# Shaping an antibody interface against a DUF1292 protein

A surface that mixes oily side chains with charged ones poses two problems at once. A binder must cover the nonpolar patches closely, and it must offer suitable partners to the polar groups it shields from water. The site considered here, on a DUF1292 domain-containing protein from unclassified Bacillota, is such a surface, largely helical with adjoining strands and loops.

Target sequence: MDTIVLDDGIEYAIVREDVINGTEYTLFANVNDNSKICFRKTVIEDGEEYYIGLDSDKEFDLVSAHFTKSLLKEIDK

Starting antibody Fv: VH: QVQLVETGGGLVQPGGSLRLSCEASEITLSNSYLTWVRQAPGKGLEWVSLIDPADRTSLSDSLKGRFTVSRDNSKNTMNLEMNSLRAGDTAVYYCARLWNLLNLGIVVWGQGTTVTVSS VL: AIQLTQSPSSLSASVGDRVTITCQATHDEYSFFNWYQQKPGKAPKLLIYDADHLQTGVPSRFSGSGFGTTFTFTISSLQPEDIATYFCHQLYVRTSIFGPGTKVEIK

The predicted pose of the binder on its target:
């Protein structure tokens, strides 16, 4: 099980990863309380990868819908 | 067995308030799309409110300012606070869990609780 | 409140007939389009989710299709127990909209 400590100091499990319009997004769940989730996106600055927060509620809505539809495709197949 | 049970319905006078509760068994309500839907006697389904997996809420435009929706993960419940009730709010109120971001599941509807607003 | 466009409002058909109901959605991206069955005095029952996915336990005579803003629900061979009102439903982000319903009866 892959885990990481994010910039809020909390340890999260990596639940799912996907690429949407060329940007990599990761869904995280708090290892101590899976009811607490968050998304991050990967950016590259000076050759280094960083997880940063989503820019807006609209970005969250797009990412949330995409991950839900991706999960549906897995069940359907 | 997975169930949703609504409580808190009843007879209330116009201008009154009620608090409806939707309690889940054998599933958690966290990380889910949750909704309240109502149906007036002899009418179709009307959306009332929704909570998304990130606990963001929305309400039908006509109900904003009078109704509030929330999720209480410690009690595994969703609640609907209804204020300034009118005759037009008379309906059966259903709660439903649609699906979950971490994993899908069976969509579940409760059996409904009846709210009657009458002088 | 705005409702989806749903047609027909009612229909009457014989056992074994193919029945088709159509809805027009308000959005085509980042939305989930669903179909519900409701019998008198009962809670709605989900039949089809995300346009064409059959919910577990739902008979295979029920199907859905569509993309963009036009969605179709089909009962391939109508059965007596299918007498009900059918609603289309669109979940777009945090907004939910239902169609007015189609009442299906047996001749």
């Amino acid at each position: 099980m892959d885990t990481i400590v994010l910039d809020d100091g909390i340890e999260y499990a990596i639940v799912r990863e996907d690429v949407i319009n060329g940007t990599e997004y990761t869904l995280f769940a708090n290892v101590n309380d899976n009811s607490k989730i968050c998304f991050r996106k990967t950016v590259i600055e000076d050759g280094e990868e960083y997880y940063i927060g989503l820019d807006s509620d609209k970005e969250f809505d797009l990412v949330s819908a995409h991950f839900t539809k991706s999960l549906l495709k897995e069940i359907d197949k | 067995q997975v169930q949703l049970v609504e409580t808190g319905g009843g007879l209330v006078q116009p201008g009154g308030s009620l608090r409806l509760s939707c309690e889940a068994s054998e599933i958690t309500l966290s990380n889910s799309y949750l909704t309240w839907v109502r149906q007036a006697p002899g009418k179709g389904l009307e959306w009332v409110s929704l909570i998304d997996p990130a606990d963001r809420t929305s309400l039908s435009d006509s109900l904003k300012g009078r109704f509030t929706v929330s999720r209480d993960n410690s009690k595994n419940t969703m609640n609907l606070e209804m204020n300034s009730l009118r005759a037009g709010d008379t309906a059966v109120y259903y709660c439903a869990r649609l699906w979950n971001l971490l994993n899908l599941g069976i969509v579940v509807w409760g059996q409904g609780t009846t709210v009657t607003v009458s002088s | 409140a705005i409702q989806l466009t749903q047609s027909p409002s009612s229909l009457s058909a014989s056992v074994g007939d193919r029945v088709t109901i159509t809805c027009q959605a308000t959005h085509d991206e980042y939305s989930f389009f669903n179909w519900y069955q409701q019998k008198p005095g009962k809670a709605p029952k989900l039949l089809i989710y995300d346009a064409d996915h059959l919910q577990t336990g739902v008979p295979s005579r029920f199907s859905g299709s569509g993309f963009g803003t036009t969605f179709t629900f089909t009962i391939s061979s109508l059965q007596p127990e299918d007498i009900a009102t059918y609603f289309c439903h669109q979940l777009y982000v945090r907004t939910s909209i239902f169609g007015p319903g189609t009442k299906v009866e047996i001749k």

Every structure and every effect on binding described here comes from computation, not from measurement. Antibody residues are labelled heavy or light and numbered sequentially along each chain, while unlabelled residues belong to the target. Each variant is built on the best design so far, called the baseline, and compared with it.

## 1. Light Y30R

I'd call light Y30R neutral for predicted binding. In CDR-L1, the tyrosine rests against L62 and A65. Arginine keeps L62 and reaches K58, which brings like charges together. Neighbouring light E29 gains contacts, while light F32 loses L72 and other small contacts lapse. The gains and losses may cancel, and the baseline stays.

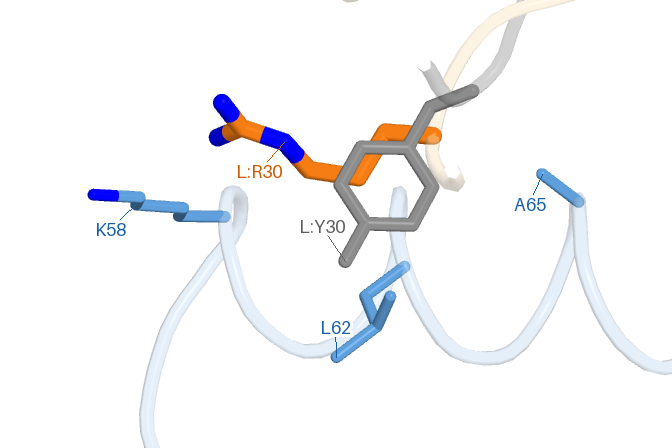
Light Y30R near K58, L62 and A65, with the old side chain gray, the new one orange and target residues blue. Only one of the repeated predictions is pictured each time, with dashes for its possible hydrogen bonds; the description keeps to bonds found in a majority of the models.

## 2. Heavy N103R, heavy L104V and light D50M

Should these mutations be adopted, the target is expected to be held more weakly. In the baseline's CDR-H3, heavy N103 has no steady contact, while heavy L104 covers L71, L72 and I75. Light D50, in CDR-L2, forms a salt bridge with K69. The variant cannot be placed reliably, so its contacts are unknown. Methionine cannot form that bridge, which is one possible cost. None of the mutations is kept.

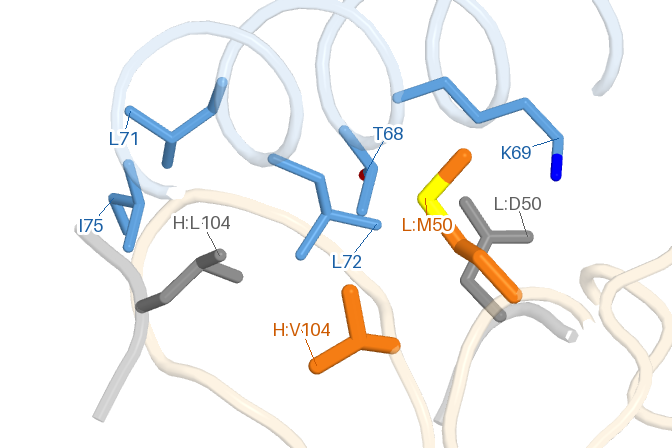
Heavy L104V and light D50M, laid onto the baseline pose near K69, L71, L72 and I75.

## 3. Heavy S30N, light Y30W and light F32Y

Predicted affinity class for this trio: compromised. Heavy S30, in CDR-H1, originally touches S35, while light Y30 and light F32 lie along the helix from L62 to L72. Every replacement is larger, so crowding is conceivable, but the variant yields no trustworthy structure in which to check. The baseline is unchanged.

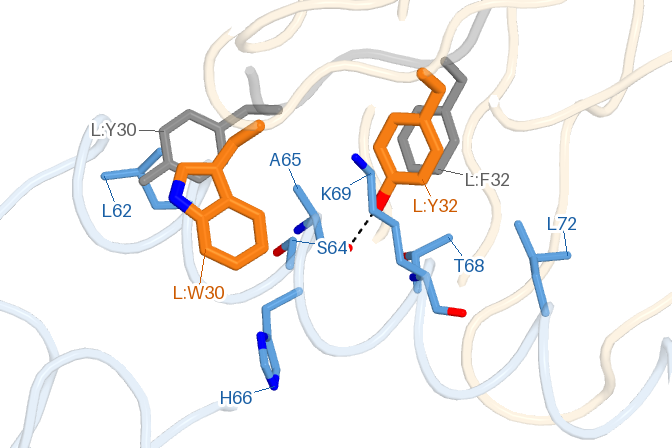
Light F32Y and light Y30W beside L62, A65, T68, K69 and L72.

## 4. Heavy L104M

I'd call heavy L104M a predicted loser for binding. Branched leucine gives way to a longer, more flexible side chain at the position facing L71, L72 and I75. The modelled placement is too uncertain to reveal new contacts, but the result suggests that being nonpolar is not enough here. Leucine stays in the baseline.

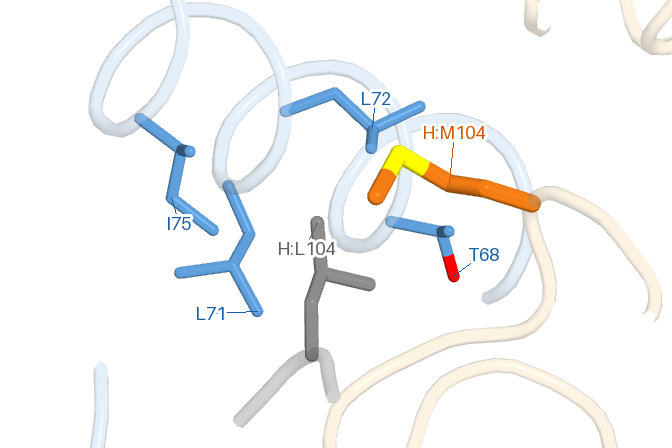
Heavy L104M, superimposed on the baseline pose beside T68, L71, L72 and I75.

## 5. Heavy D52N

With heavy D52N, the target is predicted to be held more tightly. The CDR-H2 aspartate sits close to D61, one negative charge facing another. Asparagine is nearly the same size but neutral, and its amide forms a hydrogen bond to D61. Replacing repulsion with attraction is the likely benefit.

The surroundings shift too: heavy L101 gains L27 and F67, and heavy Y33 trades its hydrogen bond to S64 for contact with T68. This variant becomes the baseline.

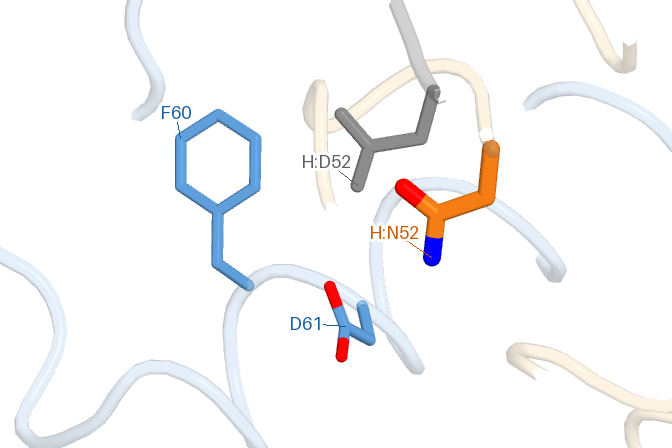
Heavy D52N beside F60 and D61.

## 6. Heavy N103D, heavy L104P and light T95S

Computed affinity class for this combination: improved. Proline at heavy 104 meets L71, L72 and I75, just as leucine does. Heavy 103 goes from no steady contact to grazing L71, and light 95, in CDR-L3, has no lasting partner either way. These contacts do not explain the gain. Proline may stiffen CDR-H3 in a useful shape, but no mutation can be credited alone. All three are carried forward.

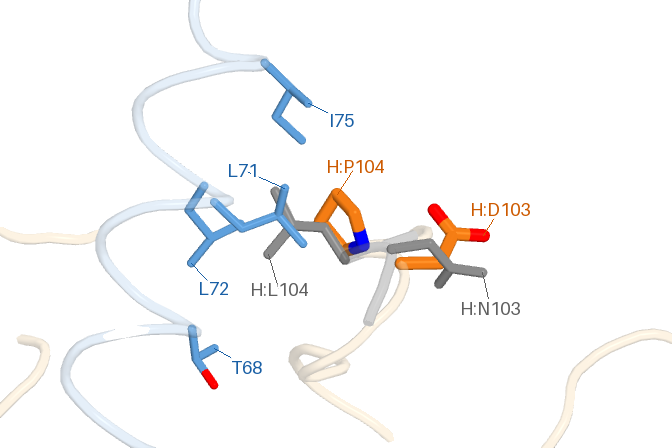
Heavy L104P and heavy N103D near T68, L71, L72 and I75.

## 7. Heavy N100Q, light Y30T and light H53K

I'd call this set neutral for modelled binding. Heavy 100, in CDR-H3, loses a faint touch on L71. Light Y30 contacts L62 and H66 in the current baseline, whereas threonine contacts L62 and A65. In CDR-L2, lysine at light 53 gives up the histidine's hydrogen bond to D76 but lies against both D76 and K73. With no clear net gain, the baseline stays.

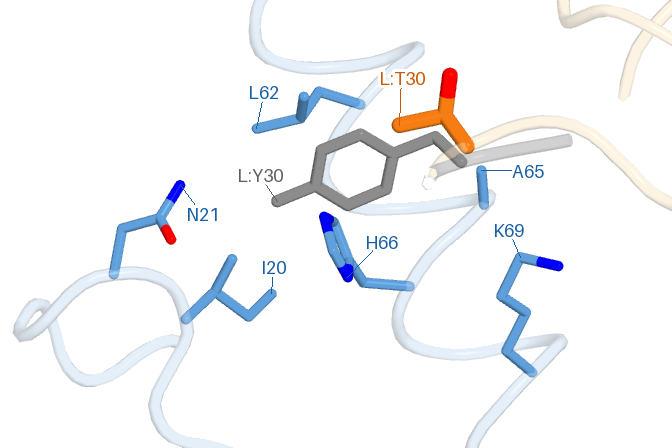
Light Y30T with nearby L62, A65, H66 and K69.

## 8. Heavy R56I, light F32W and light H53I

Should these mutations be adopted, the predicted hold on the target is far weaker. Heavy R56, in CDR-H2, forms salt bridges with D57 and D61, while isoleucine finds no steady partner. Tryptophan at light 32 keeps T68 and K69 but exchanges L72 for A65, and light 53 loses its hydrogen bond to D76.

Light R94 picks up a bridge to D57, apparently too little to compensate. Stripping polar partners from acidic residues plausibly contributes to the loss, and the variant is dropped.

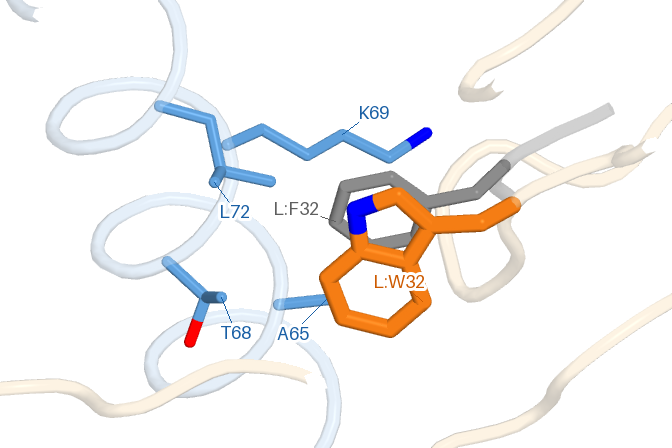
Light F32W beside A65, T68, K69 and L72.

## 9. Heavy R56F, light F32L and light R94Y

Expected affinity class for these mutations: severely compromised. Phenylalanine at heavy 56 loses the salt bridges to D57 and D61. Tyrosine at light 94, in CDR-L3, touches D61 but cannot pair with its charge as arginine does. The heavy N52 hydrogen bond also disappears, and leucine at light 32 no longer reaches L72. Leaving the acidic patch without these partners is a likely cause, though the effects cannot be separated. The baseline stands.

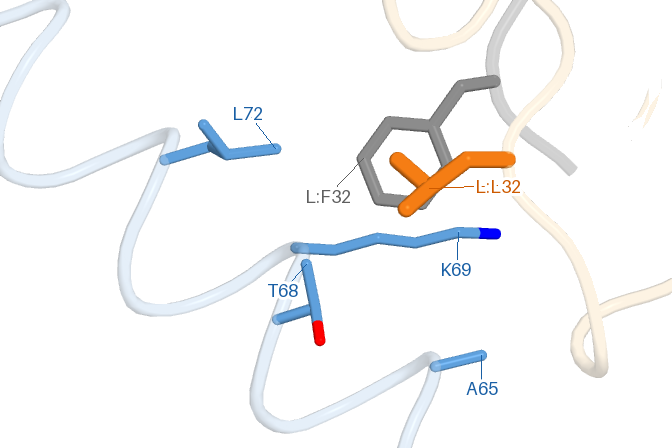
Light F32L near A65, T68, K69 and L72.

## 10. Light Y30G

I'd call light Y30G a loser for predicted binding. Tyrosine leans on L62 and H66, whereas glycine only brushes L62, A65 and K69. A new salt bridge from light D50 to K73 does not rescue the variant. Since arginine is tolerated, as is threonine within a combination, this position seems to need some side chain against L62, though not necessarily a ring. Tyrosine is retained.

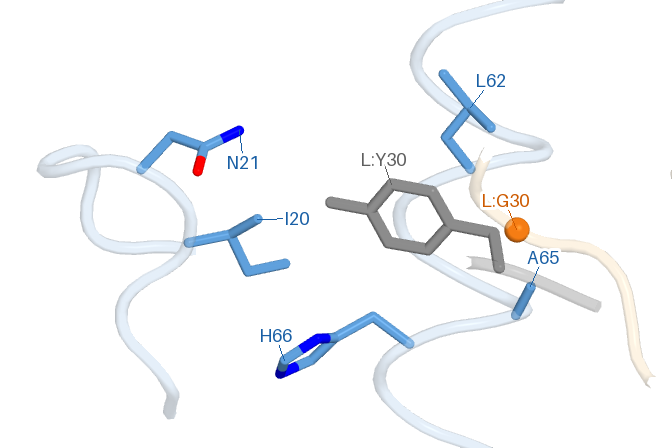
Light Y30G with I20, N21, L62, A65 and H66.

## 11. Heavy R56P

With heavy R56P, the target is expected to be held more weakly. Proline makes no steady contact, so the bridges to D57 and D61 vanish. Heavy N52 also loses its bond to D61, and heavy L101 loses F39. This single mutation supports a role for the arginine's charge, although proline could also distort the loop. Arginine stays.

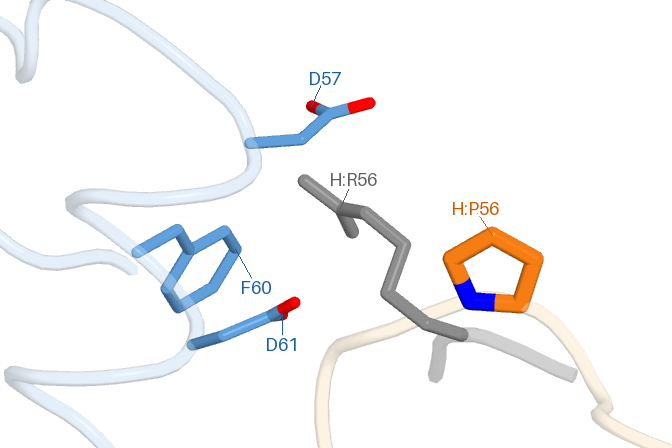
Heavy R56P beside D57, F60 and D61.

## 12. Light V93P

Predicted affinity class for light V93P: improved. The CDR-L3 valine touches D61 and L62. Proline keeps only D61, while adjacent light R94 adds close contact with D61 to its salt bridge. Because proline restricts the backbone, it may help position that arginine, though the contacts alone do not establish this. The mutation joins the baseline.

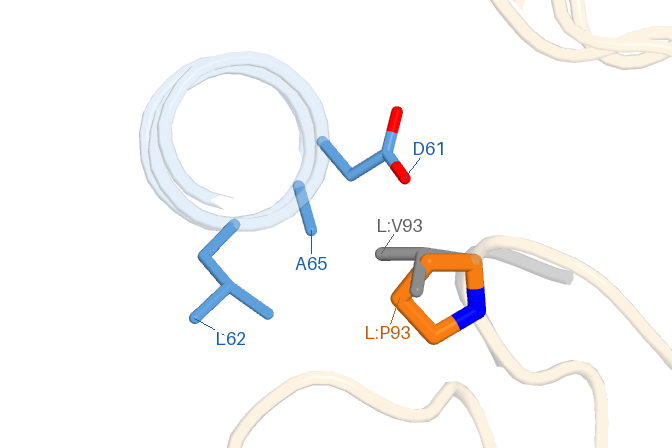
Light V93P near D61, L62 and A65.

## 13. Heavy N31I, light Y30R and light F32Y

I'd call this trio a loser by a wide margin in computed binding. Isoleucine at heavy 31, in CDR-H1, keeps I37 but loses the asparagine's hydrogen bond to the S35 backbone. Both light-chain replacements lose A65, and heavy N52 no longer bonds to D61.

Light Y30R alone is neutral on the starting design, so suspicion falls on the other mutations or on the combination. None is carried forward.

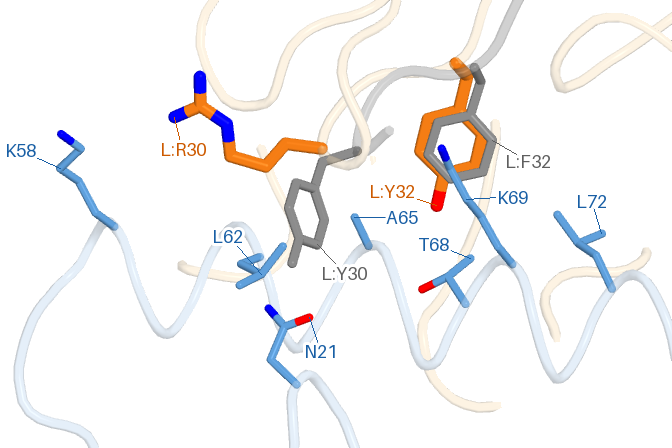
Light F32Y and light Y30R with K58, L62, A65, T68, K69 and L72.

## 14. Light E29R

Should light E29R be adopted, the target is predicted to be held about equally tightly. The CDR-L1 glutamate only skims K69. Arginine forms a hydrogen bond to N21 and a backbone hydrogen bond to K69, but light H53 loses its bond to D76. New hydrogen bonds need not add strength, since they often replace bonds to water. The baseline is unchanged.

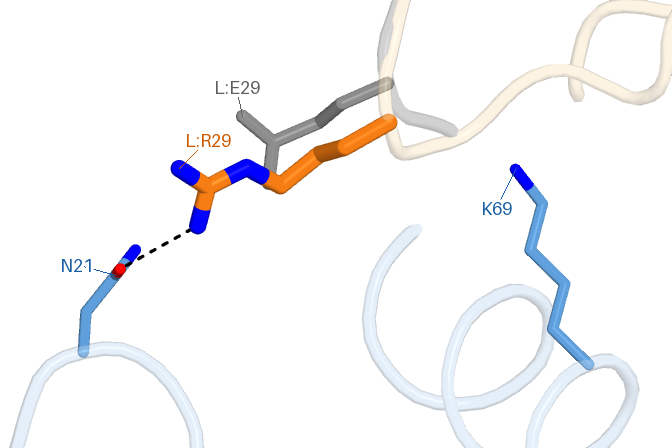
Light E29R beside N21 and K69.

## 15. Heavy S32T, heavy P104L and light P93G

Modelled affinity class for this set: severely compromised. Heavy 32, in CDR-H1, has no steady contact before or after. Leucine at heavy 104 retains L72 but loses L71 and I75, and glycine at light 93 scarcely reaches D61. Heavy W99 and light F32 both lose L72. Removing the two prolines may loosen both CDR3 loops, though the individual contributions are unknown. The variant is set aside.

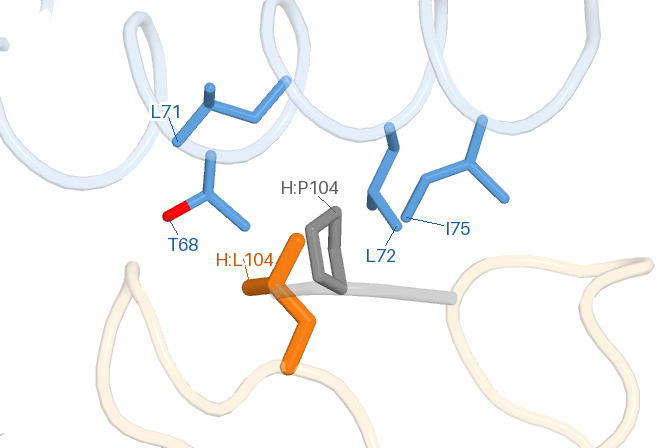
Heavy P104L near T68, L71, L72 and I75.

## 16. Heavy S30D

I'd call heavy S30D neutral for predicted binding. Serine grazes S35 in a target loop, and aspartate meets it more fully without forming a hydrogen bond or salt bridge. A little extra contact here seems to count for little, so serine stays.

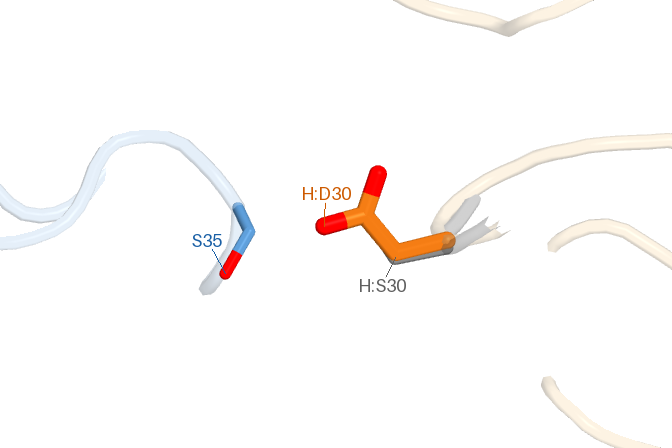
Heavy S30D beside S35.

## 17. Heavy N52D

With heavy N52D, the target is expected to be held far more weakly. Restoring aspartate removes the hydrogen bond to D61 and brings the negative charges together again. Heavy R56 gains a bridge to D61, but that does not offset the loss. This reversal agrees with variant 5 and strengthens the case for charge repulsion. Asparagine is kept.

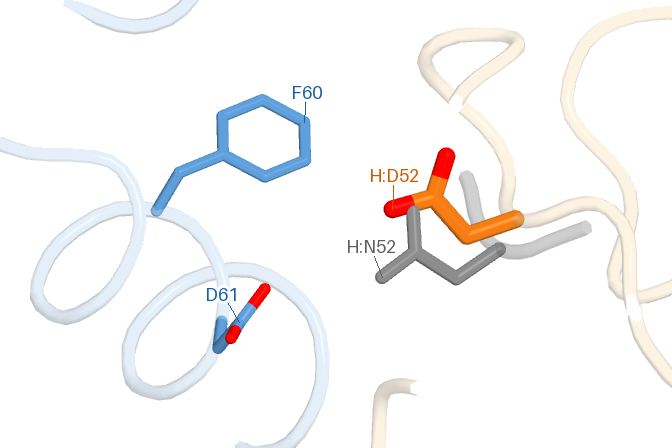
Heavy N52D near F60 and D61.

## The resulting design

The best design overall is variant 12: VH: QVQLVETGGGLVQPGGSLRLSCEASEITLSNSYLTWVRQAPGKGLEWVSLINPADRTSLSDSLKGRFTVSRDNSKNTMNLEMNSLRAGDTAVYYCARLWNLLDPGIVVWGQGTTVTVSS VL: AIQLTQSPSSLSASVGDRVTITCQATHDEYSFFNWYQQKPGKAPKLLIYDADHLQTGVPSRFSGSGFGTTFTFTISSLQPEDIATYFCHQLYPRSSIFGPGTKVEIK

It carries heavy D52N, heavy N103D, heavy L104P, light V93P and light T95S. Its predicted binding is far better than that of the starting antibody, and its interface is modelled with moderate confidence.

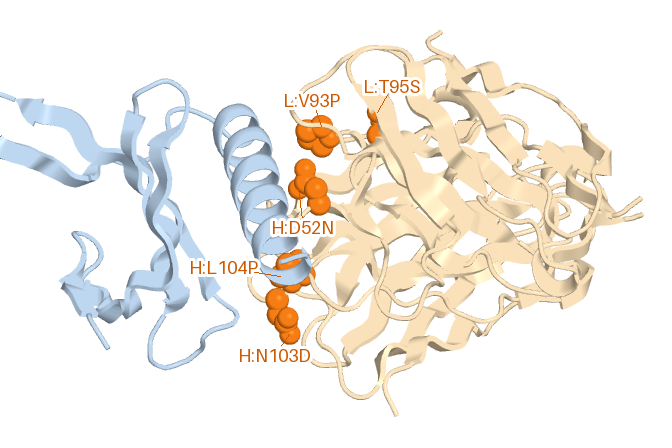
The whole final complex, with the target pale blue, the binder pale orange and side chains that differ from the start as orange spheres.

## What this target wants from a binder

At the acidic patch, the predictions favor a neutral hydrogen-bond donor supported by positive charge. Heavy N52 bonds to D61, heavy R56 pairs with D57, and light R94 pairs with D61. Single mutations support the two heavy-chain choices, while light R94 is changed only in combination.

Across the nonpolar surface, the favored model places heavy L101 against L27, F39 and F67, heavy L102 against I37, and heavy P104 against L71, L72 and I75. The rings of heavy W99 and light F32 cover T68 and L72. Polar links complete the interface, from heavy N31 to the S35 backbone, light D50 to K69 and light H53 to D76. Proline is favored at light 93 and, on less direct evidence, at heavy 104.

The predictions argue against aspartate at heavy 52, loss of arginine at heavy 56, methionine at heavy 104 and glycine at light 30. Every variant replacing light F32 also fares worse, though always alongside other mutations. Heavy 30 and light 29 appear more forgiving, as does light 30 when a side chain still reaches L62.